The target was a nucleoplasmin-like domain-containing protein from Papaver nudicaule.

Target sequence: MAFWSIELEPDKPFTHRFDKALGRLHISQATLGKGIIFSDYDDIRRYDKECVVQCIVGDKGPFTLCTMRLDSQKHRVSLDIEFEEEDVDVVFIVNGNRYVHLTGYYLGNNHHTEGNVPRYNFS

Starting minibinder sequence: NELDAEFEEELRVNIIKGFFEFSELISPEERRQALRDLLSSPQFKNLSVEQLKSLFRRAGEEQPQYAKLVEEFIKIIEQ

Modelled complex:
């Protein structure tokens, strides 16, 4: 098993590629992060805007994983999400004005030997 | 900016909480290497020993069920 975490930037899709050596990904939480540096068109005072975390699994989706708001004190949301389809990429998307950090771990069921140390991957 | 710094600290604490959950699934021997990998990651790699200890203590106060893990990790961090 290996610990996994990724920082998602708003409106910048992140593709998670399946790796047989690591096995299926389990996502255990989402955490609200820092605000983005705003553009001239974006309303930087969208304090009430929700951050919507979505994924696309292969050609299916988008699926909403959670919503988060700074002013609701929901800065950490527990998740229990696994992707059962092997050989399928998962695209993560945040719609909102803040970064979102996903935390989880690889199940490592492709490892048949005891004592393998989980690897930690960040982007 | 102090608001950004406060959210970065909260983010780090919340990552550590997820790491505690993971740590319960692996052996004590595996925990040492998993911790070193975490501390080499972008969110933690530039933090001092005292900053790291403070974060792990705060995470443990918010999740007391992991108090023994916190003691184990702080001992490793101090080395």
């Amino acid at each position: 098993m290996a610990f996994w975490s990724i920082e998602l930037e708003p409106d910048k899709p992140f593709t998670h590629r399946f790796d047989k050596a690591l096995g299926r990904l389990h996502i255990s939480q989402a955490t609200l992060g820092k605000g983005i540096i705003f553009s001239d068109y974006d309303d930087i005072r969208r304090y009430d805007k929700e951050c919507v975390v979505q994924c696309i699994v292969g050609d299916k989706g988008p699926f909403t994983l959670c919503t988060m708001r700074l002013d609701s004190q929901k800065h950490r949301v527990s998740l229990d999400i696994e992707f059962e389809e092997e050989d399928v990429d998962v695209v993560f998307i945040v719609n909102g004005n803040r970064y979102v950090h996903l935390t989880g771990y690889y199940l490592g069921n492709n490892h048949h030997t005891e004592g393998n140390v989980p690897r930690y991957n960040f982007s | 900016n102090e608001l950004d710094a406060e959210f970065e600290e909260e983010l780090r604490v919340n990552i550590i909480k997820g790491f505690f959950e993971f740590s319960e699934l692996i052996s004590p021997e595996e925990r040492r290497q998993a911790l070193r990998d975490l501390l080499s990651s972008p969110q933690f790699k530039n933090l001092s020993v005292e900053q790291l200890k403070s974060l792990f203590r705060r995470a443990g106060e918010e999740q007391p069920q992991y108090a023994k893990l916190v003691e184990e990790f702080i001992k490793i961090i101090e080395q």

Every structure and outcome described here was computed, and none rests on a binding measurement.

The first variant combined F22L and E30Q. In the binder's first helix, F22 lay against target M1, A2, F3 and Y105, while E30, in the second helix, had no lasting contact. According to the structural model, the pair greatly decreased binding relative to the starting design, which remained the baseline. No reliable pose emerged. Loss of the aromatic ring was the likelier cause, although this variant could not separate the edits.

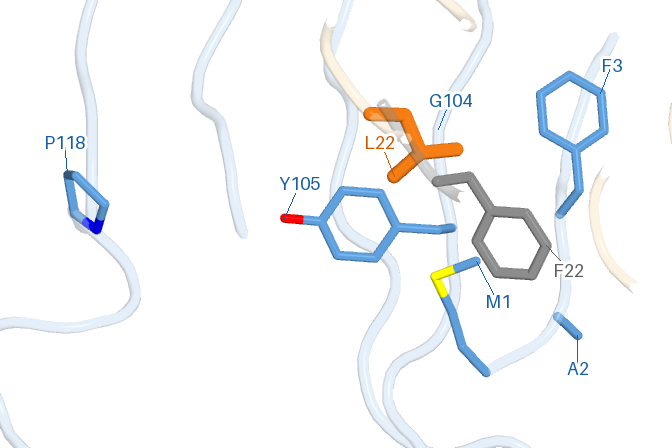
F22L beside target M1, A2, F3 and Y105, with the old side chain in gray, the new one in orange and target residues in blue. Each close-up shows one of several predicted models, with close polar atoms joined by dashes; the text goes by what most predictions agree on, which may be fewer bonds.

E10D shortened a first-helix glutamate that touched and hydrogen-bonded to H75, in a target loop. The edit likely made the binder neither tighter nor looser, and the baseline stood. The aspartate made no steady contact, suggesting that the bond to H75 was worth little.

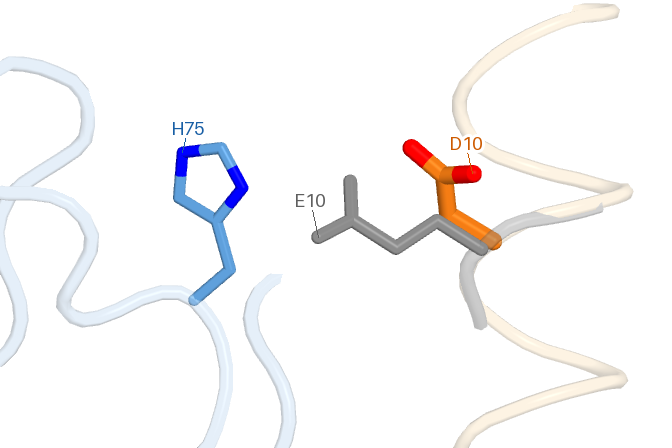
E10D near target H75.

L11P came with D37L. The binder's L11, in the first helix, rested on the target strand residues T31 and H101; D37, in the second, had no steady partner. As a result of these edits, predicted affinity decreased, and both were dropped. The proline kept only H101, and L37 found no partner. The pose shifted, moving binder F7 onto target D71 and S72 and parting binder E10 from target H75 and binder N14 from target R76. Proline lacks the amide hydrogen that a helix needs and may have distorted this one, though it was not tested alone.

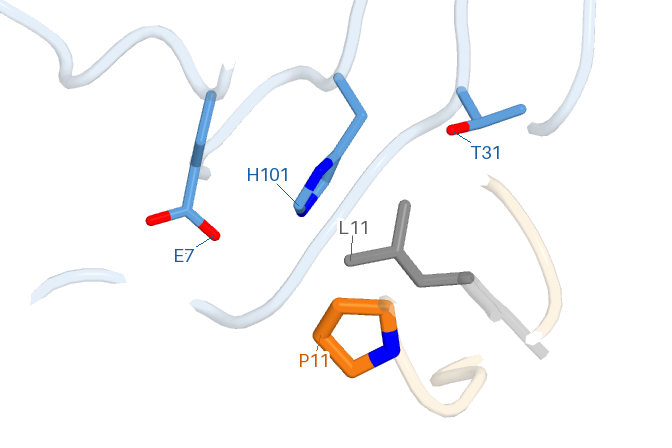
L11P with target E7, T31 and H101.

N1S and Q63E altered two loop residues of the binder. N1 made no regular contact, and Q63 only grazed target R76. The computed effect on binding was positive, and the variant became the baseline. S1 stayed free of the target, while E63 formed a salt bridge with R76. Charge pairing offered a plausible explanation, but neither edit could be credited individually.

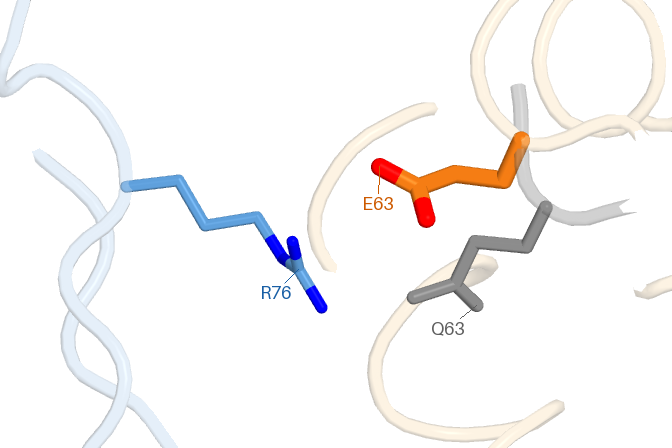
Q63E beside target R76.

G18S added a side chain where the first helix passed lightly over target F3, Q29, R76 and T103. The modelled grip on the target tightened, and the edit joined the baseline. Serine settled against F3 and Q29 and hydrogen-bonded to target S28 and T103. Its small hydroxyl-bearing side chain apparently filled a gap while finding polar partners on the target's strands.

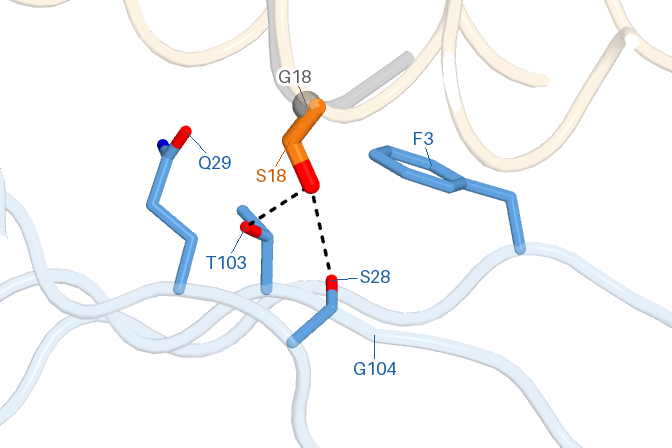
G18S among target F3, S28, Q29 and T103.

E63L replaced the loop glutamate that paired with target R76. According to the structural model, binding was essentially unaffected, and E63 was retained. Leucine had no stable contact. Binder F7 also left target H75, and binder K17 no longer sat close to the like charge of R76. Either that relief offset the losses, or the salt bridge mattered less than it had seemed to.

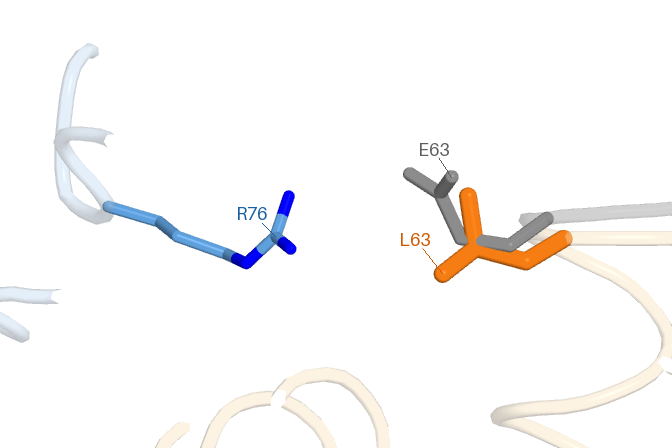
E63L beside target R76.

F7M exchanged a first-helix ring that, in this baseline, touched target L32, G33, K34, H75 and R98. The binder was likely neither tighter nor looser for it, so the edit was set aside. The pose shifted, and methionine lay against target L70 and R98. The site seemed able to accommodate a flexible nonpolar chain in place of the ring.

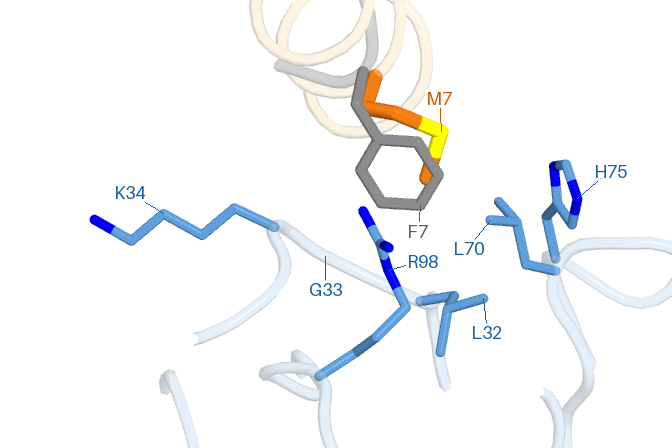
F7M with target L32, G33, K34, L70, H75 and R98.

F19L changed a first-helix phenylalanine that leaned on target F3. Predicted affinity fell sharply as a result, and F19 stayed. Leucine hardly reached F3; binder I15 lost that contact too, and binder S18 left target Q29. New contacts, including a salt bridge from binder E21 to target R76, did not compensate. The larger ring probably held together a hydrophobic cluster around F3.

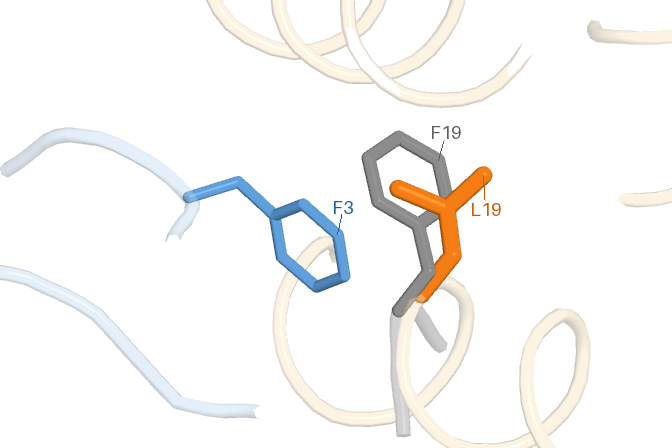
F19L against target F3.

E10T and F19I together replaced the binder's partner for target H75 and its ring against target F3. Their computed effect on binding was strongly negative, leaving the baseline unchanged. The model gave no dependable pose. The earlier single edits pointed toward the loss of F19, although threonine and isoleucine, both β-branched, could also have weakened the helix.

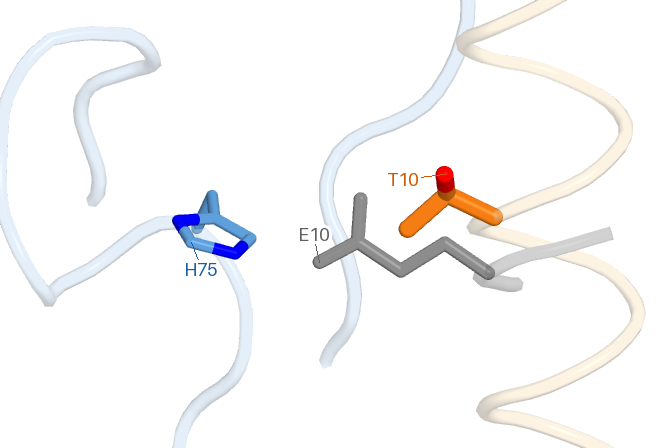
E10T near target H75.

L11A trimmed the leucine lying on target T31 and H101. The variant's predicted grip tightened, making it the new baseline. Alanine merely brushed target T31, L32, G33 and H101, but its neighbours gained: binder E8 reached target K34, binder N14 hydrogen-bonded to T31, and binder I15 met H101. Binder K17 was also no longer near target R76. A small residue that favors helices probably let this one seat better on the strands.

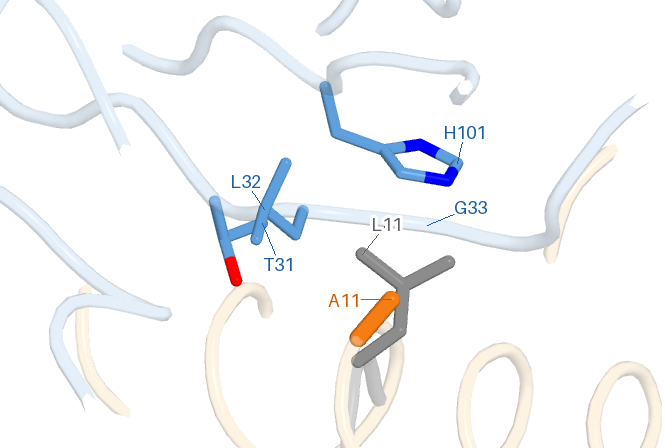
L11A facing target T31, L32, G33 and H101.

E10R reversed the charge of the residue bonded to target H75. According to the structural model, this left binding about the same, and the glutamate was kept. Arginine found no consistent partner. As with aspartate, the contact with H75 appeared dispensable.

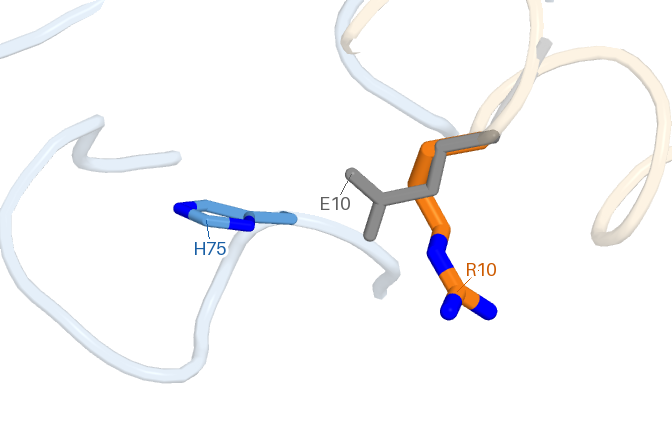
E10R near target H75.

E8W and I15H both lay in the first helix, where E8 touched target K34 and I15 covered target F3, H101 and T103. The pair likely made a much looser binder and was discarded. Tryptophan had no steady contact. Histidine kept F3 and T103 and hydrogen-bonded to target S5, but lost H101, and the bond from binder N14 to target T31 disappeared. A polar ring may have suited the site poorly, though E8W could have shared the blame.

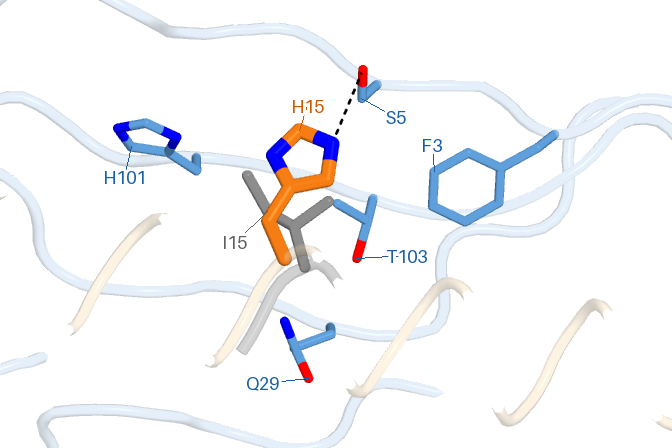
I15H among target F3, S5, Q29, H101 and T103.

L25K put a charge on a first-helix residue that rested on target M1 and Y105. Predicted affinity held, and the baseline kept its leucine. Lysine touched the same residues, presumably because its long hydrocarbon stem could stand in for leucine while its charged tip remained in water.

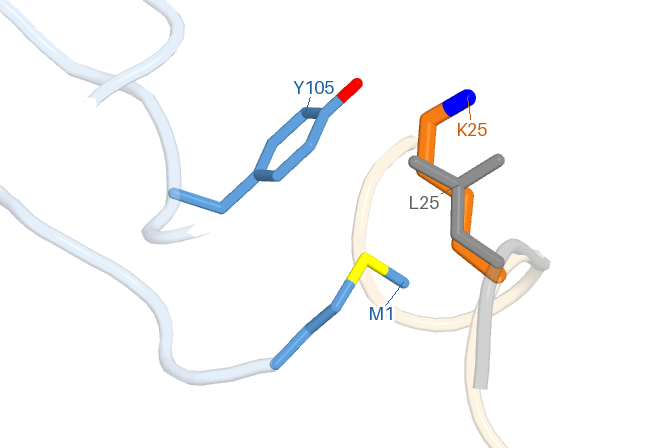
L25K beside target M1 and Y105.

I15L changed only the branching of the side chain over target F3, H101 and T103. The modelled effect on binding was severely negative, so I15 remained. Of those partners, leucine retained only F3, and binder N14 again lost its bond to target T31. Binder E63 regained its salt bridge with target R76, which had lapsed in the baseline, to no avail. The site evidently selected for shape as well as hydrophobicity.

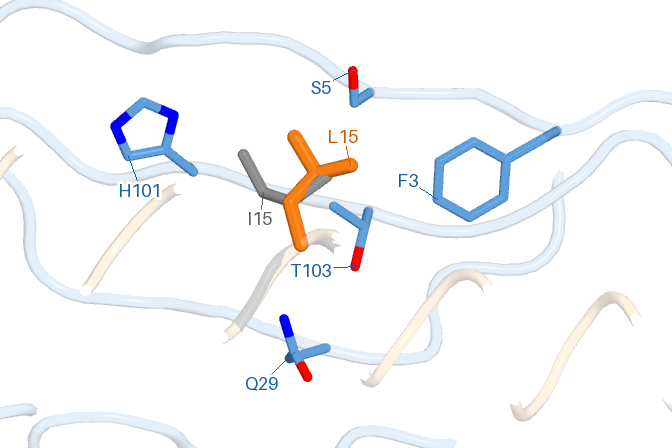
I15L among target F3, S5, H101 and T103.

I15L was then paired with S18Q. Beside the isoleucine's contacts with target F3, H101 and T103, binder S18 touched target F3 and Q29 and bonded to target S28 and T103. The computed grip loosened greatly, and neither edit was kept. Leucine met F3 and target S5, and glutamine kept the bond to S28 but not that to T103. Binder N14 traded its backbone hydrogen bond with Q29 for a bond to target R76. Since I15L alone had been so costly, the variant showed only that glutamine did not rescue it.

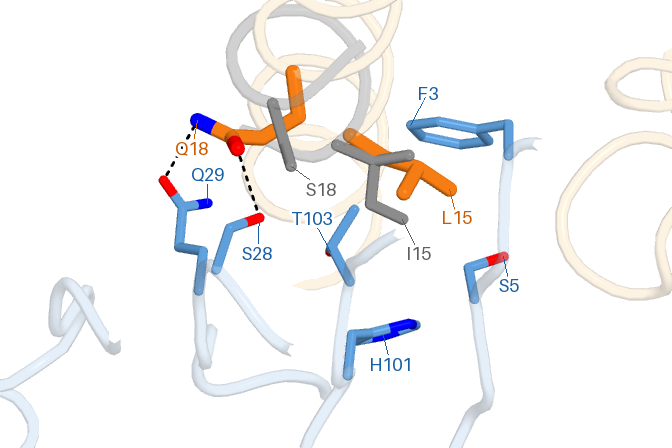
S18Q and I15L with target F3, S5, S28, Q29, H101 and T103.

N14A and S18L removed two polar side chains from the first helix. N14 had a backbone hydrogen bond with target Q29, bonded to target T31 and touched target R76; S18 bonded to target S28 and T103. According to the structural model, the pair decreased binding, and the baseline stood. Alanine scarcely met the target, while leucine lay on target F3, S28, Q29 and T103 without hydrogen bonds. Binder E8 gained bonds to target H101 and the K34 backbone, but binder E10 lost its bond to target H75, and binder L25 left target Y105. Nonpolar contact seemed an inadequate replacement for the central hydrogen bonds, although the edits' shares were unresolved.

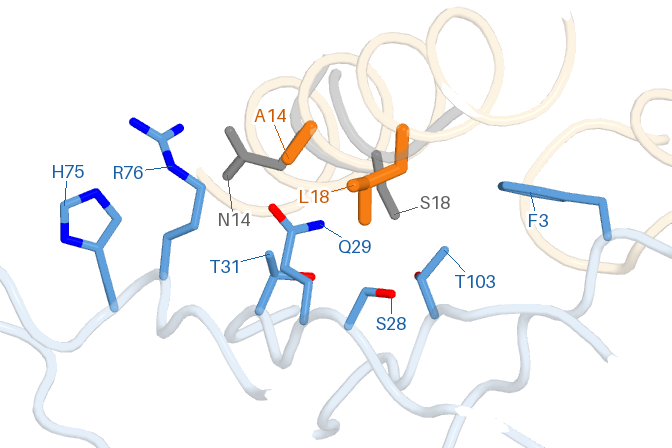
S18L and N14A with target F3, S28, Q29, T31, R76 and T103.

N14L placed a nonpolar residue of similar size where asparagine met target Q29, T31 and R76. It likely made the binder far looser and was not adopted. Leucine preserved the backbone bond with Q29 and still touched T31 and R76, but could not hydrogen-bond to T31. Binder I15 lost its contact with target T103, and binder S18 its bond to it. As the combination containing alanine had cost less, leucine's bulk may have disturbed these neighbours in addition to removing a polar group.

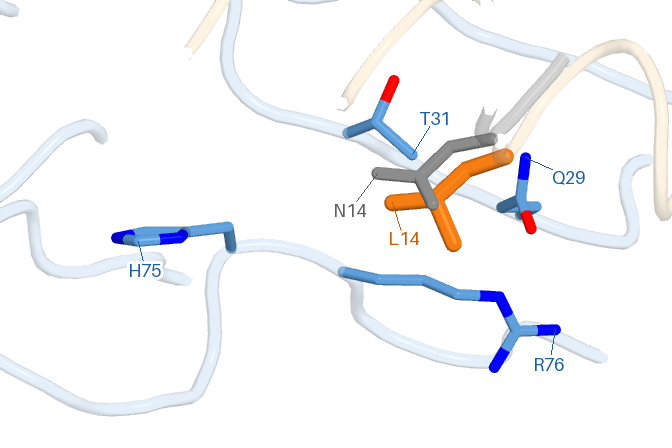
N14L beside target Q29, T31 and R76.

F22L was next made alone, replacing the ring on target M1, A2, F3 and Y105. Predicted affinity dropped steeply, and F22 stayed. Leucine lost A2, while binder S18 slipped off F3 and binder L25 off Y105. The broad ring apparently supported the packing around it, and its loss could have sufficed to explain the first variant's outcome.

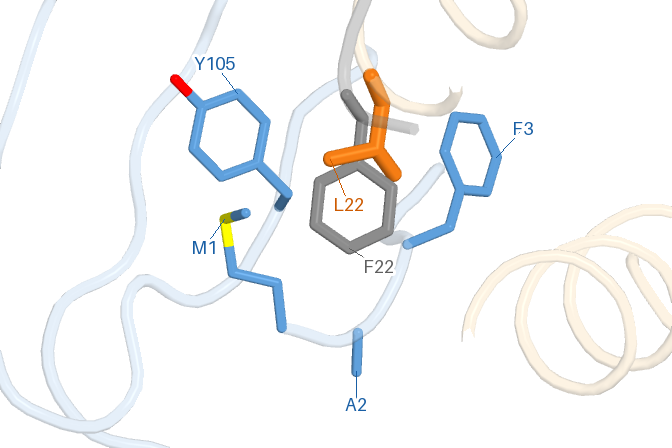
F22L against target M1, A2, F3 and Y105.

E2I and F7I changed the start of the first helix. E2 had no steady contact, whereas F7 now lay on target L70, H75 and R98. The computed effect on binding was positive, and both edits were carried forward. I2 remained without a partner, and I7 rested on target G33 and L70. A compact branched side chain may have fitted better there, but the contacts did not clearly explain the gain, and neither edit was isolated.

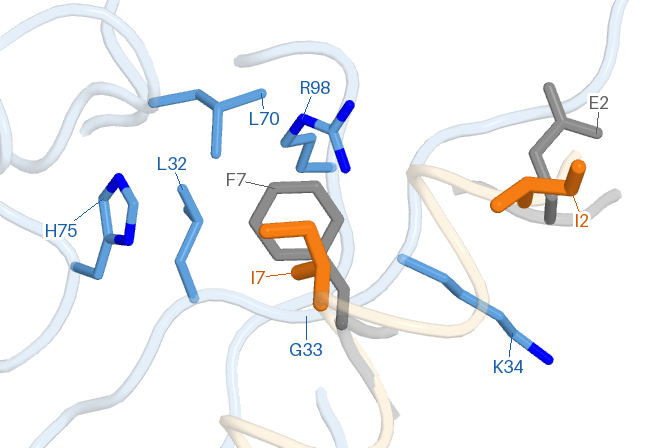
F7I, made together with E2I, near target G33, L70, H75 and R98.

That variant was the best overall. It carried N1S, E2I, F7I, L11A, G18S and Q63E, had a confidently modelled interface and was predicted to bind far better than the starting design.

Final sequence: SILDAEIEEEARVNIIKSFFEFSELISPEERRQALRDLLSSPQFKNLSVEQLKSLFRRAGEEEPQYAKLVEEFIKIIEQ

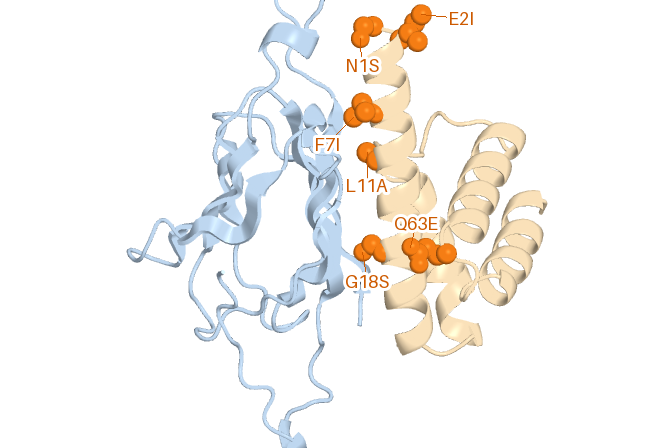
The whole final complex, with the target in pale blue, the binder in pale orange and side chains that differ from the start as orange spheres.

The predictions favored a binder whose first helix fitted closely on the target's strands and enclosed target F3. That cluster called for isoleucine at binder position 15 and phenylalanine at 19 and 22, with L38 contributing from the second helix. Leucine was a costly substitute at 15, 19 and 22 alike. In the middle of the helix, the model preferred small, well-placed side chains: alanine at 11, asparagine at 14 to bond with target T31, and serine at 18 to bond with target S28 and T103.

The margins were more permissive. Binder position 7 accepted several nonpolar residues, 10 tolerated either charge, and 25 took lysine. The salt bridge from binder E63 to target R76 was expendable and was not a steady feature of the final model. Binder D4 paired with target R98 there, and binder Q43 bonded to target E7, but neither was tested. Above all, the predictions argued against shrinking the aromatic residues, reshaping I15 or replacing the central hydrogen bonds with nonpolar bulk, and, more tentatively, against proline within the binding helix.